# Reading the interface between a nanobody and a YpoC family protein

The starting design is a 120-residue nanobody that sits against helices and loops of its target, a YpoC family protein from Sporosarcina.

Target sequence: MMSFHPSRENLESFQNDWIVLKGKLAIAFSEENQKKSDLMREAIGLYHSFISTFTRDVATSDDEGMDIRPLNAKERLRFIEEKMSGRFAFIQLDALFSEAMKKAASQLARIHR

Starting nanobody sequence: QVQLQESGGGLVQPGGSLRLSCTASESLSYVVSRGWYRQISGKERELVARIGPMSSRADYSDSVKGRFTITRDNTKNTVYLQMNSLKRGDTAVYYCNAEVYRRLQTVNIWGQGTQVTVSS

Predicted structure:
């Protein structure tokens, strides 16, 4: 199987990626840069890469399952995609990232003490 | 509509090197991952290397770790697989892959494949 397992190192990598991309997004929205939507699409891709890395099915592992998806993430992502040129969509995406990262950190601490 | 085109395959001696390239026909949106898979004759297609949408974070199958390196050039919509210290067991059709998010699910986009043959 691939070596993409949930780990503190992988969580830090995603955290660092989001810090960089969030900075670019903040500048793009502040300056009303026309690349806002392209950056938002990149961020949504990063979000799903993160979710897929840290959401594990119990059936595919001898360890306990892990699910870091935020509450109502599907409906919240629909709003974000529909309104991605608006600053509020960026705020909502940041909330999704923050919630998922807290869940990942908590569940890693439970499993990898 | 988006097509992935592999290049760089061929015949090489054991211990040799090849570099595969995979170019998307247009810029990809909502990229979750880019990667390389291979199908050894008579076996199922298997993951070789995968790289995320940002940073150089990459993952490798155990059989190629330390010998193969995946890299990405987003300005050219291209990913590369540098294959060093090739062995006869690396003989396969190599397929590039892009995983993208679309309509609440991820979808995989595949190239047509390029043959790599390691033979003395």
């Amino acid at each position: 199987m691939m070596s993409f397992h949930p780990s503190r190192e992988n969580l830090e990598s995603f955290q660092n990626d989001w810090i960089v991309l969030k900075g670019k997004l903040a500048i793009a929205f502040s300056e009303e840069n026309q690349k806002k939507s392209d950056l938002m699409r990149e961020a949504i891709g990063l979000y799903h890469s993160f979710i897929s890395t840290f959401t594990r099915d119990v059936a595919t592992s001898d360890d306990e399952g892990m699910d870091i998806r935020p509450l109502n993430a599907k409906e919240r992502l629909r709003f974000i995609e529909e309104k991605m040129s608006g600053r509020f969509a960026f705020i909502q995406l940041d909330a999704l990232f923050s919630e998922a990262m807290k869940k990942a950190a908590s569940q890693l601490a439970r499993i990898h003490r | 509509q988006v097509q992935l085109q592999e290049s760089g395959g061929g015949l090489v001696q054991p211990g040799g090197s090849l570099r595969l390239s995979c170019t998307a026909s247009e810029s990809l949106s909502y990229v979750v991952s880019r990667g390389w898979y291979r199908q050894i004759s008579g076996k199922e297609r298997e993951l070789v290397a995968r790289i995320g949408p940002m940073s150089s974070r990459a993952d490798y199958s155990d059989s190629v770790k330390g010998r193969f390196t995946i890299t990405r050039d987003n300005t050219k919509n291209t990913v590369y697989l540098q294959m060093n210290s090739l062995k006869r067991g690396d003989t396969a059709v190599y397929y590039c892959n892009a995983e993208v998010y679309r309509r609440l699910q991820t979808v995989n986009i595949w190239g047509q494949g390029t043959q790599v043959t390691v033979s003395s």

Residues are numbered sequentially along each chain, not by an antibody scheme. All structures and binding effects here are computed, not measured.

In the binder's CDR1, Y30 lies against target R41 and I44, and V32 against target H48 and S49. CDR2 stretches from target L46, V20 and L21 past D17, S13 and F14 to S3 and F4. In CDR3, Y101 meets target I44, H48 and E81, while L104 reaches target K74.

Each variant carries one change and is compared with the template, the best design so far.

## 1. V to I at position 31

Binder V31, in CDR1, only grazes target G45 and L46. What does one more carbon do here?

The change is predicted to be harmful, so the template keeps valine. Isoleucine makes the same faint contacts, which leave the result unexplained.

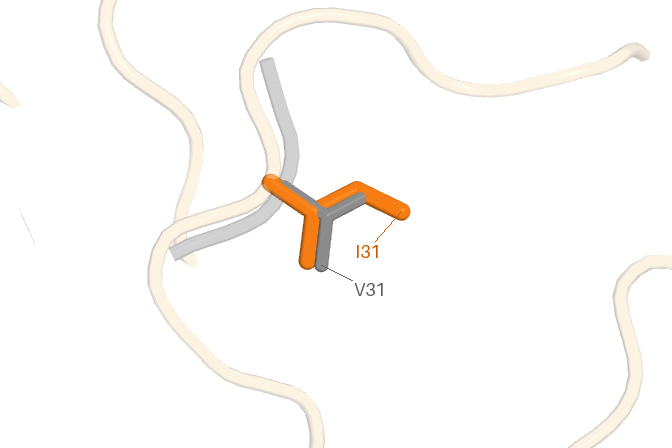
V to I at position 31, with the old side chain gray and the new one orange; target residues, blue in these close-ups, are too distant to be drawn here. Only one of the repeated predictions is pictured each time, with dashes for its possible hydrogen bonds; some don't hold up in repeat predictions, and the text doesn't count them.

## 2. D to I at position 59

Binder D59, in CDR2, rests against target S3 and F4 and hydrogen-bonds to their backbone. How does a hydrophobic replacement fare?

Predicted binding is weaker, and aspartate stays. Isoleucine touches target F4 and T53 but cannot make those hydrogen bonds, a likely cost. Binder R50 leaves target F4 to bond with target S52 and T53, and binder L104 loses target K74.

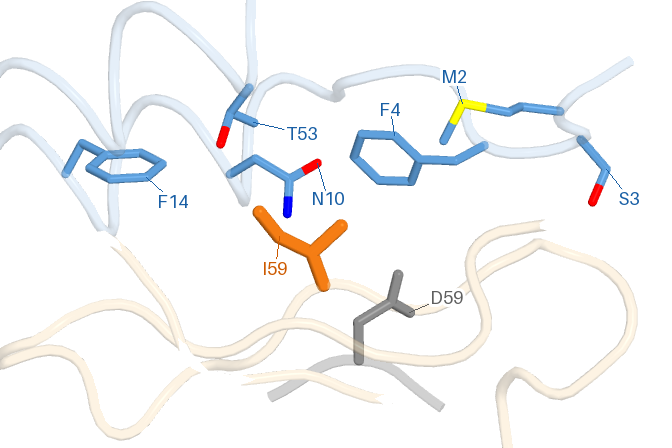
D to I at position 59, with target M2, S3, F4, N10, F14 and T53.

## 3. V to L at position 31

Binder V31 still sits at the fringe of target G45 and L46. What happens with leucine?

This variant is expected to be a stronger binder and becomes the template. Leucine's own contacts remain faint, but binder S55 gains a backbone hydrogen bond to target D17, and binder R57 reaches target E9. The benefit may be indirect: leucine branches farther from the backbone than valine or isoleucine and could let the loops settle differently.

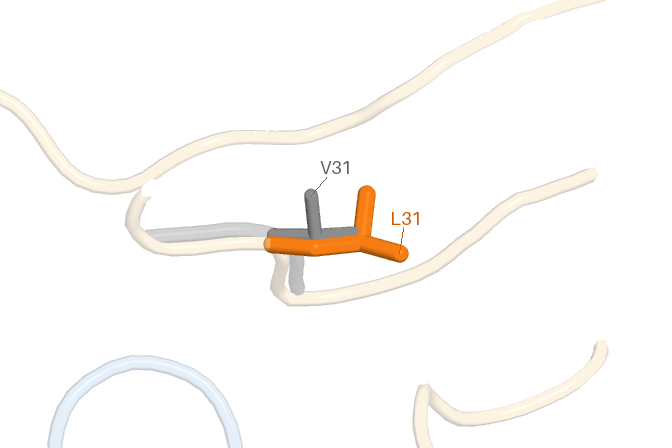
V to L at position 31, with no target residue near enough to be drawn.

## 4. N to D at position 108

Binder N108, in CDR3, has no lasting contact with the target. Does a negative charge here matter?

The change is predicted to be harmless but no real gain, so the template is unchanged. Aspartate also stays clear of the target, which probably explains the indifference, although binder L104 loses its contact with target K74.

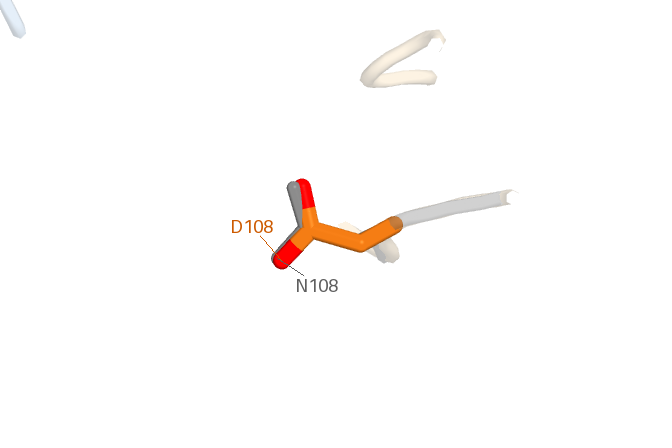
N to D at position 108, with no target residue within drawing range.

## 5. V to S at position 32

Binder V32 nestles against target H48 and S49, and its backbone hydrogen-bonds to S49. What follows from a smaller, polar side chain?

Predicted binding is much weaker, and valine is retained. The variant cannot be placed reliably on the target, so its contacts are unknown. Serine has the same backbone groups, which suggests that valine's nonpolar bulk is what is missed.

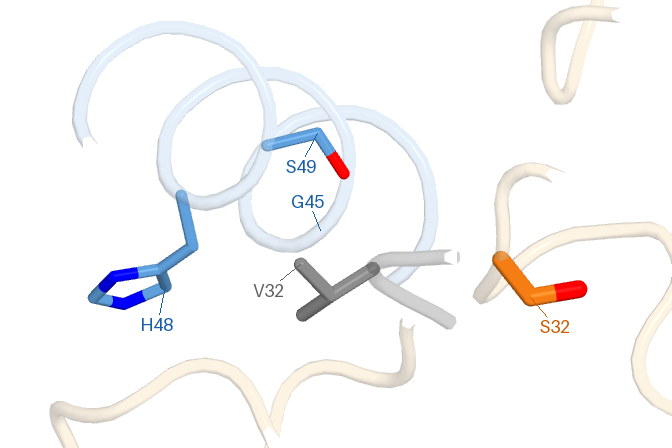
V to S at position 32, with target G45, H48 and S49.

## 6. P to I at position 53

Binder P53, in CDR2, lies against target L46 and S49. How does isoleucine compare?

It is computed to be strongly unfavorable, and proline stays. No dependable binding arrangement emerges. Both residues are nonpolar, so proline's compact ring and its restraint on the backbone may be what suit this spot.

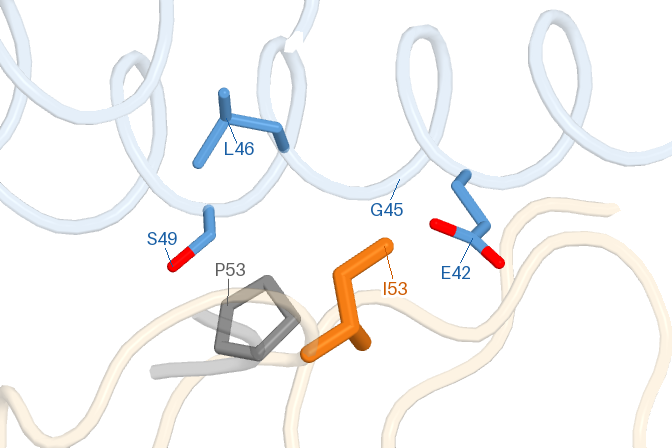
P to I at position 53, with target E42, G45, L46 and S49.

## 7. L to H at position 31

Binder L31 lightly brushes target G45 and L46. What does a polar ring do in its place?

Histidine is expected to hurt badly, so the template keeps leucine. The modelled complex is too uncertain to show contacts. With isoleucine also unfavorable, this position seems sensitive to shape and perhaps polarity, despite touching so little of the target.

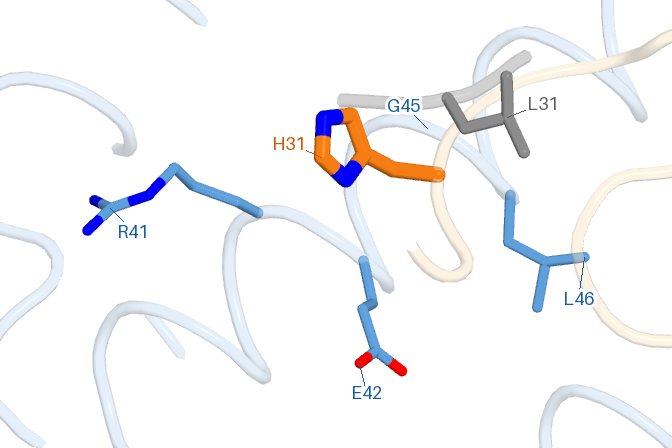
L to H at position 31, with the variant laid onto the earlier design's pose near target R41, E42, G45 and L46.

## 8. G to V at position 52

Binder G52, in CDR2, makes only glancing contact with target S49. What comes of adding a side chain?

The variant is expected to be a much weaker binder and is dropped. Valine contacts target F14 and S49, and binder R50 bonds to target S52 and T53. However, binder L47, P53 and M54 lose target M2, L46 and D17, respectively. The added bulk probably pushes the loop out of place.

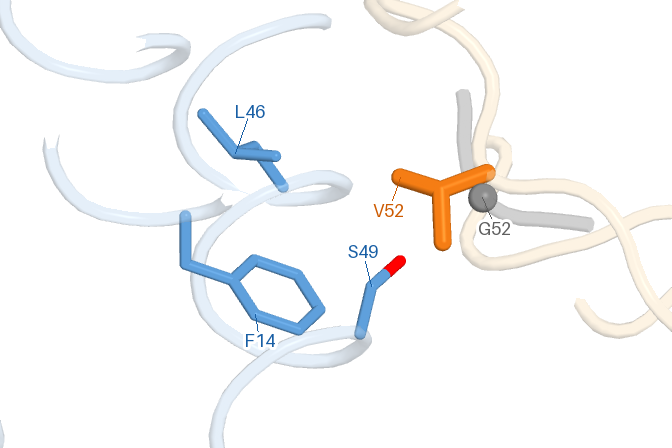
G to V at position 52, with target F14, L46 and S49.

## 9. A to T at position 58

Binder A58, in CDR2, has no consistent partner on the target. What is the effect of threonine?

It is predicted to be helpful, and this variant becomes the template. Threonine only skims target S3 and F4. Its neighbor R57 trades target E9 for a hydrogen bond to target S13 and contact with target F14, while binder S29 meets target R41. Threonine favors an extended backbone and may help by positioning CDR2.

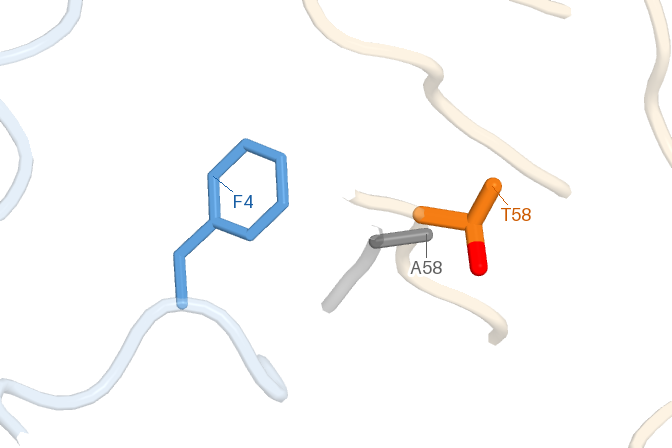
A to T at position 58, beside target F4.

## 10. S to K at position 55

Binder S55 hydrogen-bonds to target S13 and D17, also using its backbone to bond with D17. How does a positive charge fare near this acidic residue?

Predicted binding is weaker, so serine remains. Lysine forms no salt bridge or other persistent contact. Binder S56 picks up a hydrogen bond to target D17, but binder M54 loses target L21. The long side chain seems poorly placed to replace serine's short-range bonds.

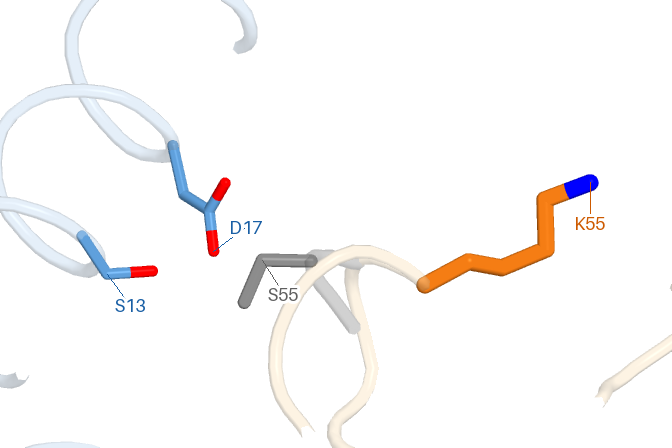
S to K at position 55, with target S13 and D17.

## 11. Y to K at position 30

Binder Y30 now lies against target R41, I44 and M84. What happens when a charged chain replaces its ring?

The change is predicted to be very harmful and is not kept. Lysine still touches target R41 and I44 and adds a salt bridge to target E81, but loses M84. Binder S29 loses target R41, and binder S55 loses its bond to target S13 and its backbone bond to D17. An ion pair apparently cannot make up for tyrosine's fit.

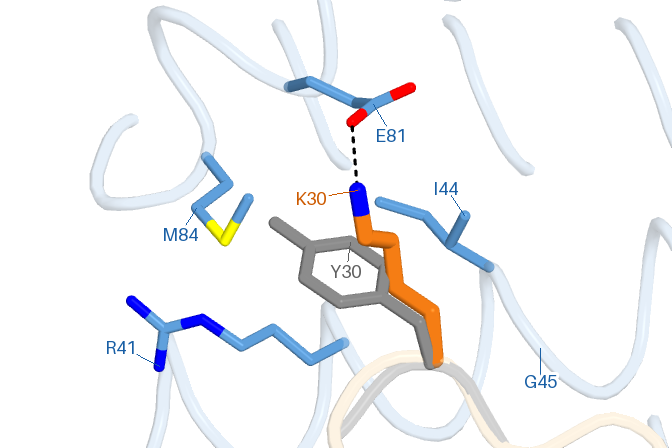
Y to K at position 30, with target R41, I44, G45, E81 and M84.

## 12. L to F at position 104

Binder L104, in CDR3, leans on target K74. How does an aromatic ring do there?

Phenylalanine is computed to be unfavorable, and leucine stays. The ring merely grazes target K74 and R78, and binder Y30 loses target M84. Leucine may fit more closely along the nonpolar stem of the lysine.

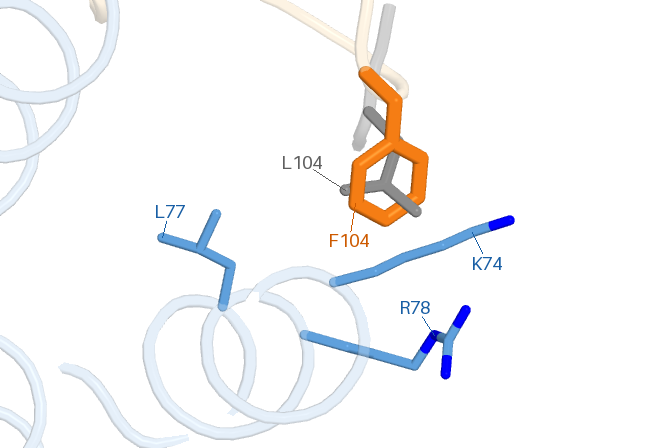
L to F at position 104, with target K74, L77 and R78.

## 13. R to I at position 57

Binder R57 contacts target S13 and F14, hydrogen-bonds to S13 and forms a salt bridge with target D17. What does a nonpolar side chain do here?

Predicted binding is stronger, and the variant becomes the template. Isoleucine sits against target F4, S13 and F14, and binder S33 also gains F4. Binder S55 gives up its hydrogen bonds, while binder S56 bonds to target D17. Covering two phenylalanines probably outweighs the lost polar interactions, which must compete with water.

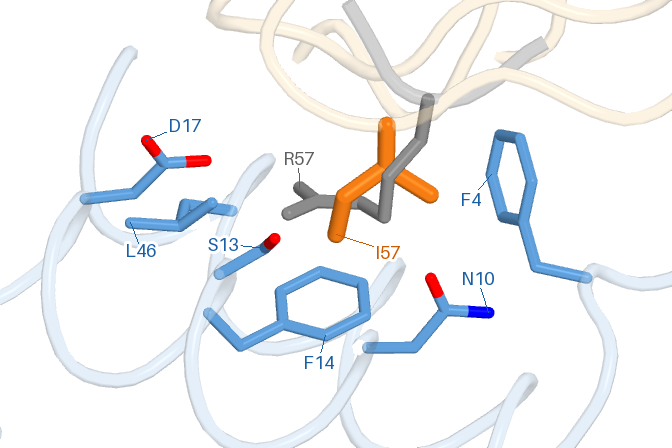
R to I at position 57, with target F4, N10, S13, F14, D17 and L46.

## 14. Y to P at position 101

In the current template, binder Y101 rests on target H48. What does proline do to this part of CDR3?

The variant is expected to be a far weaker binder, so tyrosine is kept. No trustworthy placement on the target is found. Proline removes the aromatic ring and constrains the backbone, and either could be responsible.

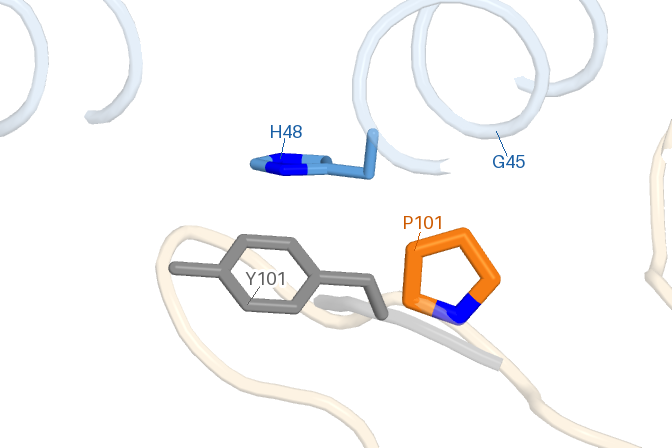
Y to P at position 101, with the variant laid onto the earlier design's pose near target G45 and H48.

## 15. M to I at position 54

Binder M54 spans target D17, V20, L21 and L46. How does a branched hydrophobic residue compare?

The change is expected to hurt, and methionine remains. Isoleucine keeps three of these partners but misses V20, and binder S29 loses target R41. Methionine's longer, flexible chain probably covers the patch better.

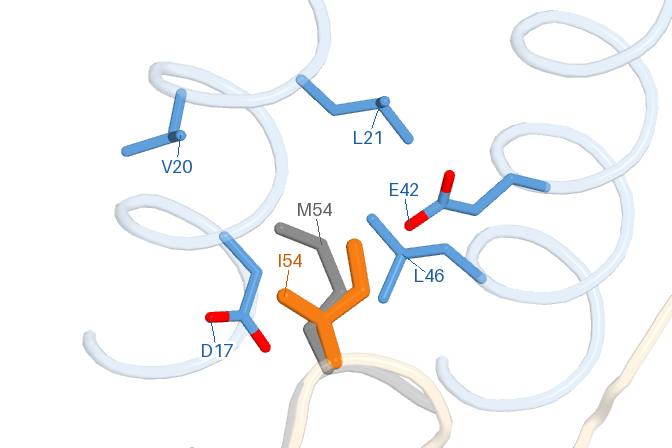
M to I at position 54, with target D17, V20, L21, E42 and L46.

## 16. R to M at position 50

Binder R50 runs along target M2, S3 and F4 and hydrogen-bonds to the backbone of M2. What does removing its charge do?

Predicted binding is about the same, and the template keeps arginine. Methionine touches the same residues without the hydrogen bond, and binder Y101 gains target I44. A long side chain may matter more here than charge.

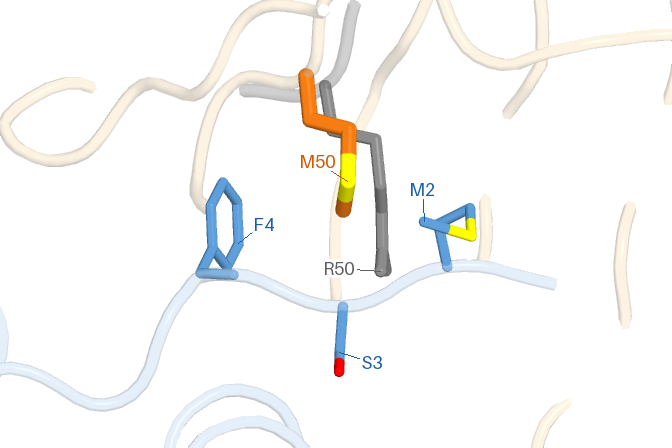
R to M at position 50, with target M2, S3 and F4.

## 17. Y to W at position 30

Binder Y30 still contacts target R41, I44 and M84. What does a larger aromatic residue do?

Tryptophan is computed to be highly unfavorable, and tyrosine stays. It retains all of these partners and adds target E81, so the contacts do not explain the result. Since lysine also fares badly, the site may need tyrosine's particular size and shape.

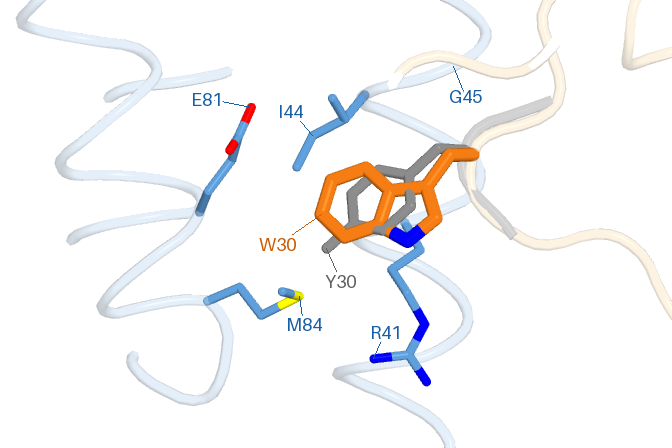
Y to W at position 30, with target R41, I44, G45, E81 and M84.

## What this target wants from a binder

The best design is variant 13, which carries V to L at position 31, A to T at position 58 and R to I at position 57. Its modelled interface is confident, and it is expected to be a much stronger binder than the starting design.

Final nanobody sequence: QVQLQESGGGLVQPGGSLRLSCTASESLSYLVSRGWYRQISGKERELVARIGPMSSITDYSDSVKGRFTITRDNTKNTVYLQMNSLKRGDTAVYYCNAEVYRRLQTVNIWGQGTQVTVSS

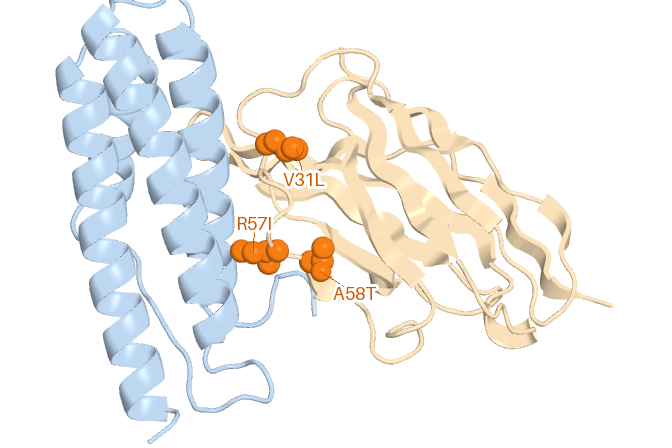
The whole final complex, with the target pale blue, the binder pale orange and the side chains that differ from the start as orange spheres.

The predictions favor closely fitting, largely nonpolar side chains. In CDR1, that means Y30 against target R41, I44 and M84, and V32 against target H48 and S49. In CDR2, they favor compact P53 by target L46, flexible M54 across target V20 and L21, and I57 against target F4 and F14. In CDR3, they favor Y101 on target H48 and L104 on target K74.

Around this core, binder L31 and T58 are preferred despite little direct contact, and position 52 does better as glycine. Serine at binder position 55 and aspartate at 59 beat the replacements tried, while position 50 accepts arginine or methionine, and 108 asparagine or aspartate.

The predictions argue against extra bulk at binder positions 30, 52 and 104, lysine at 30 or 55, polar replacements at 31 or 32, isoleucine at 31, 53, 54 or 59, and proline at 101. A new contact or salt bridge is not enough on its own; the favored side chains appear to be those that let the loops fit the target together.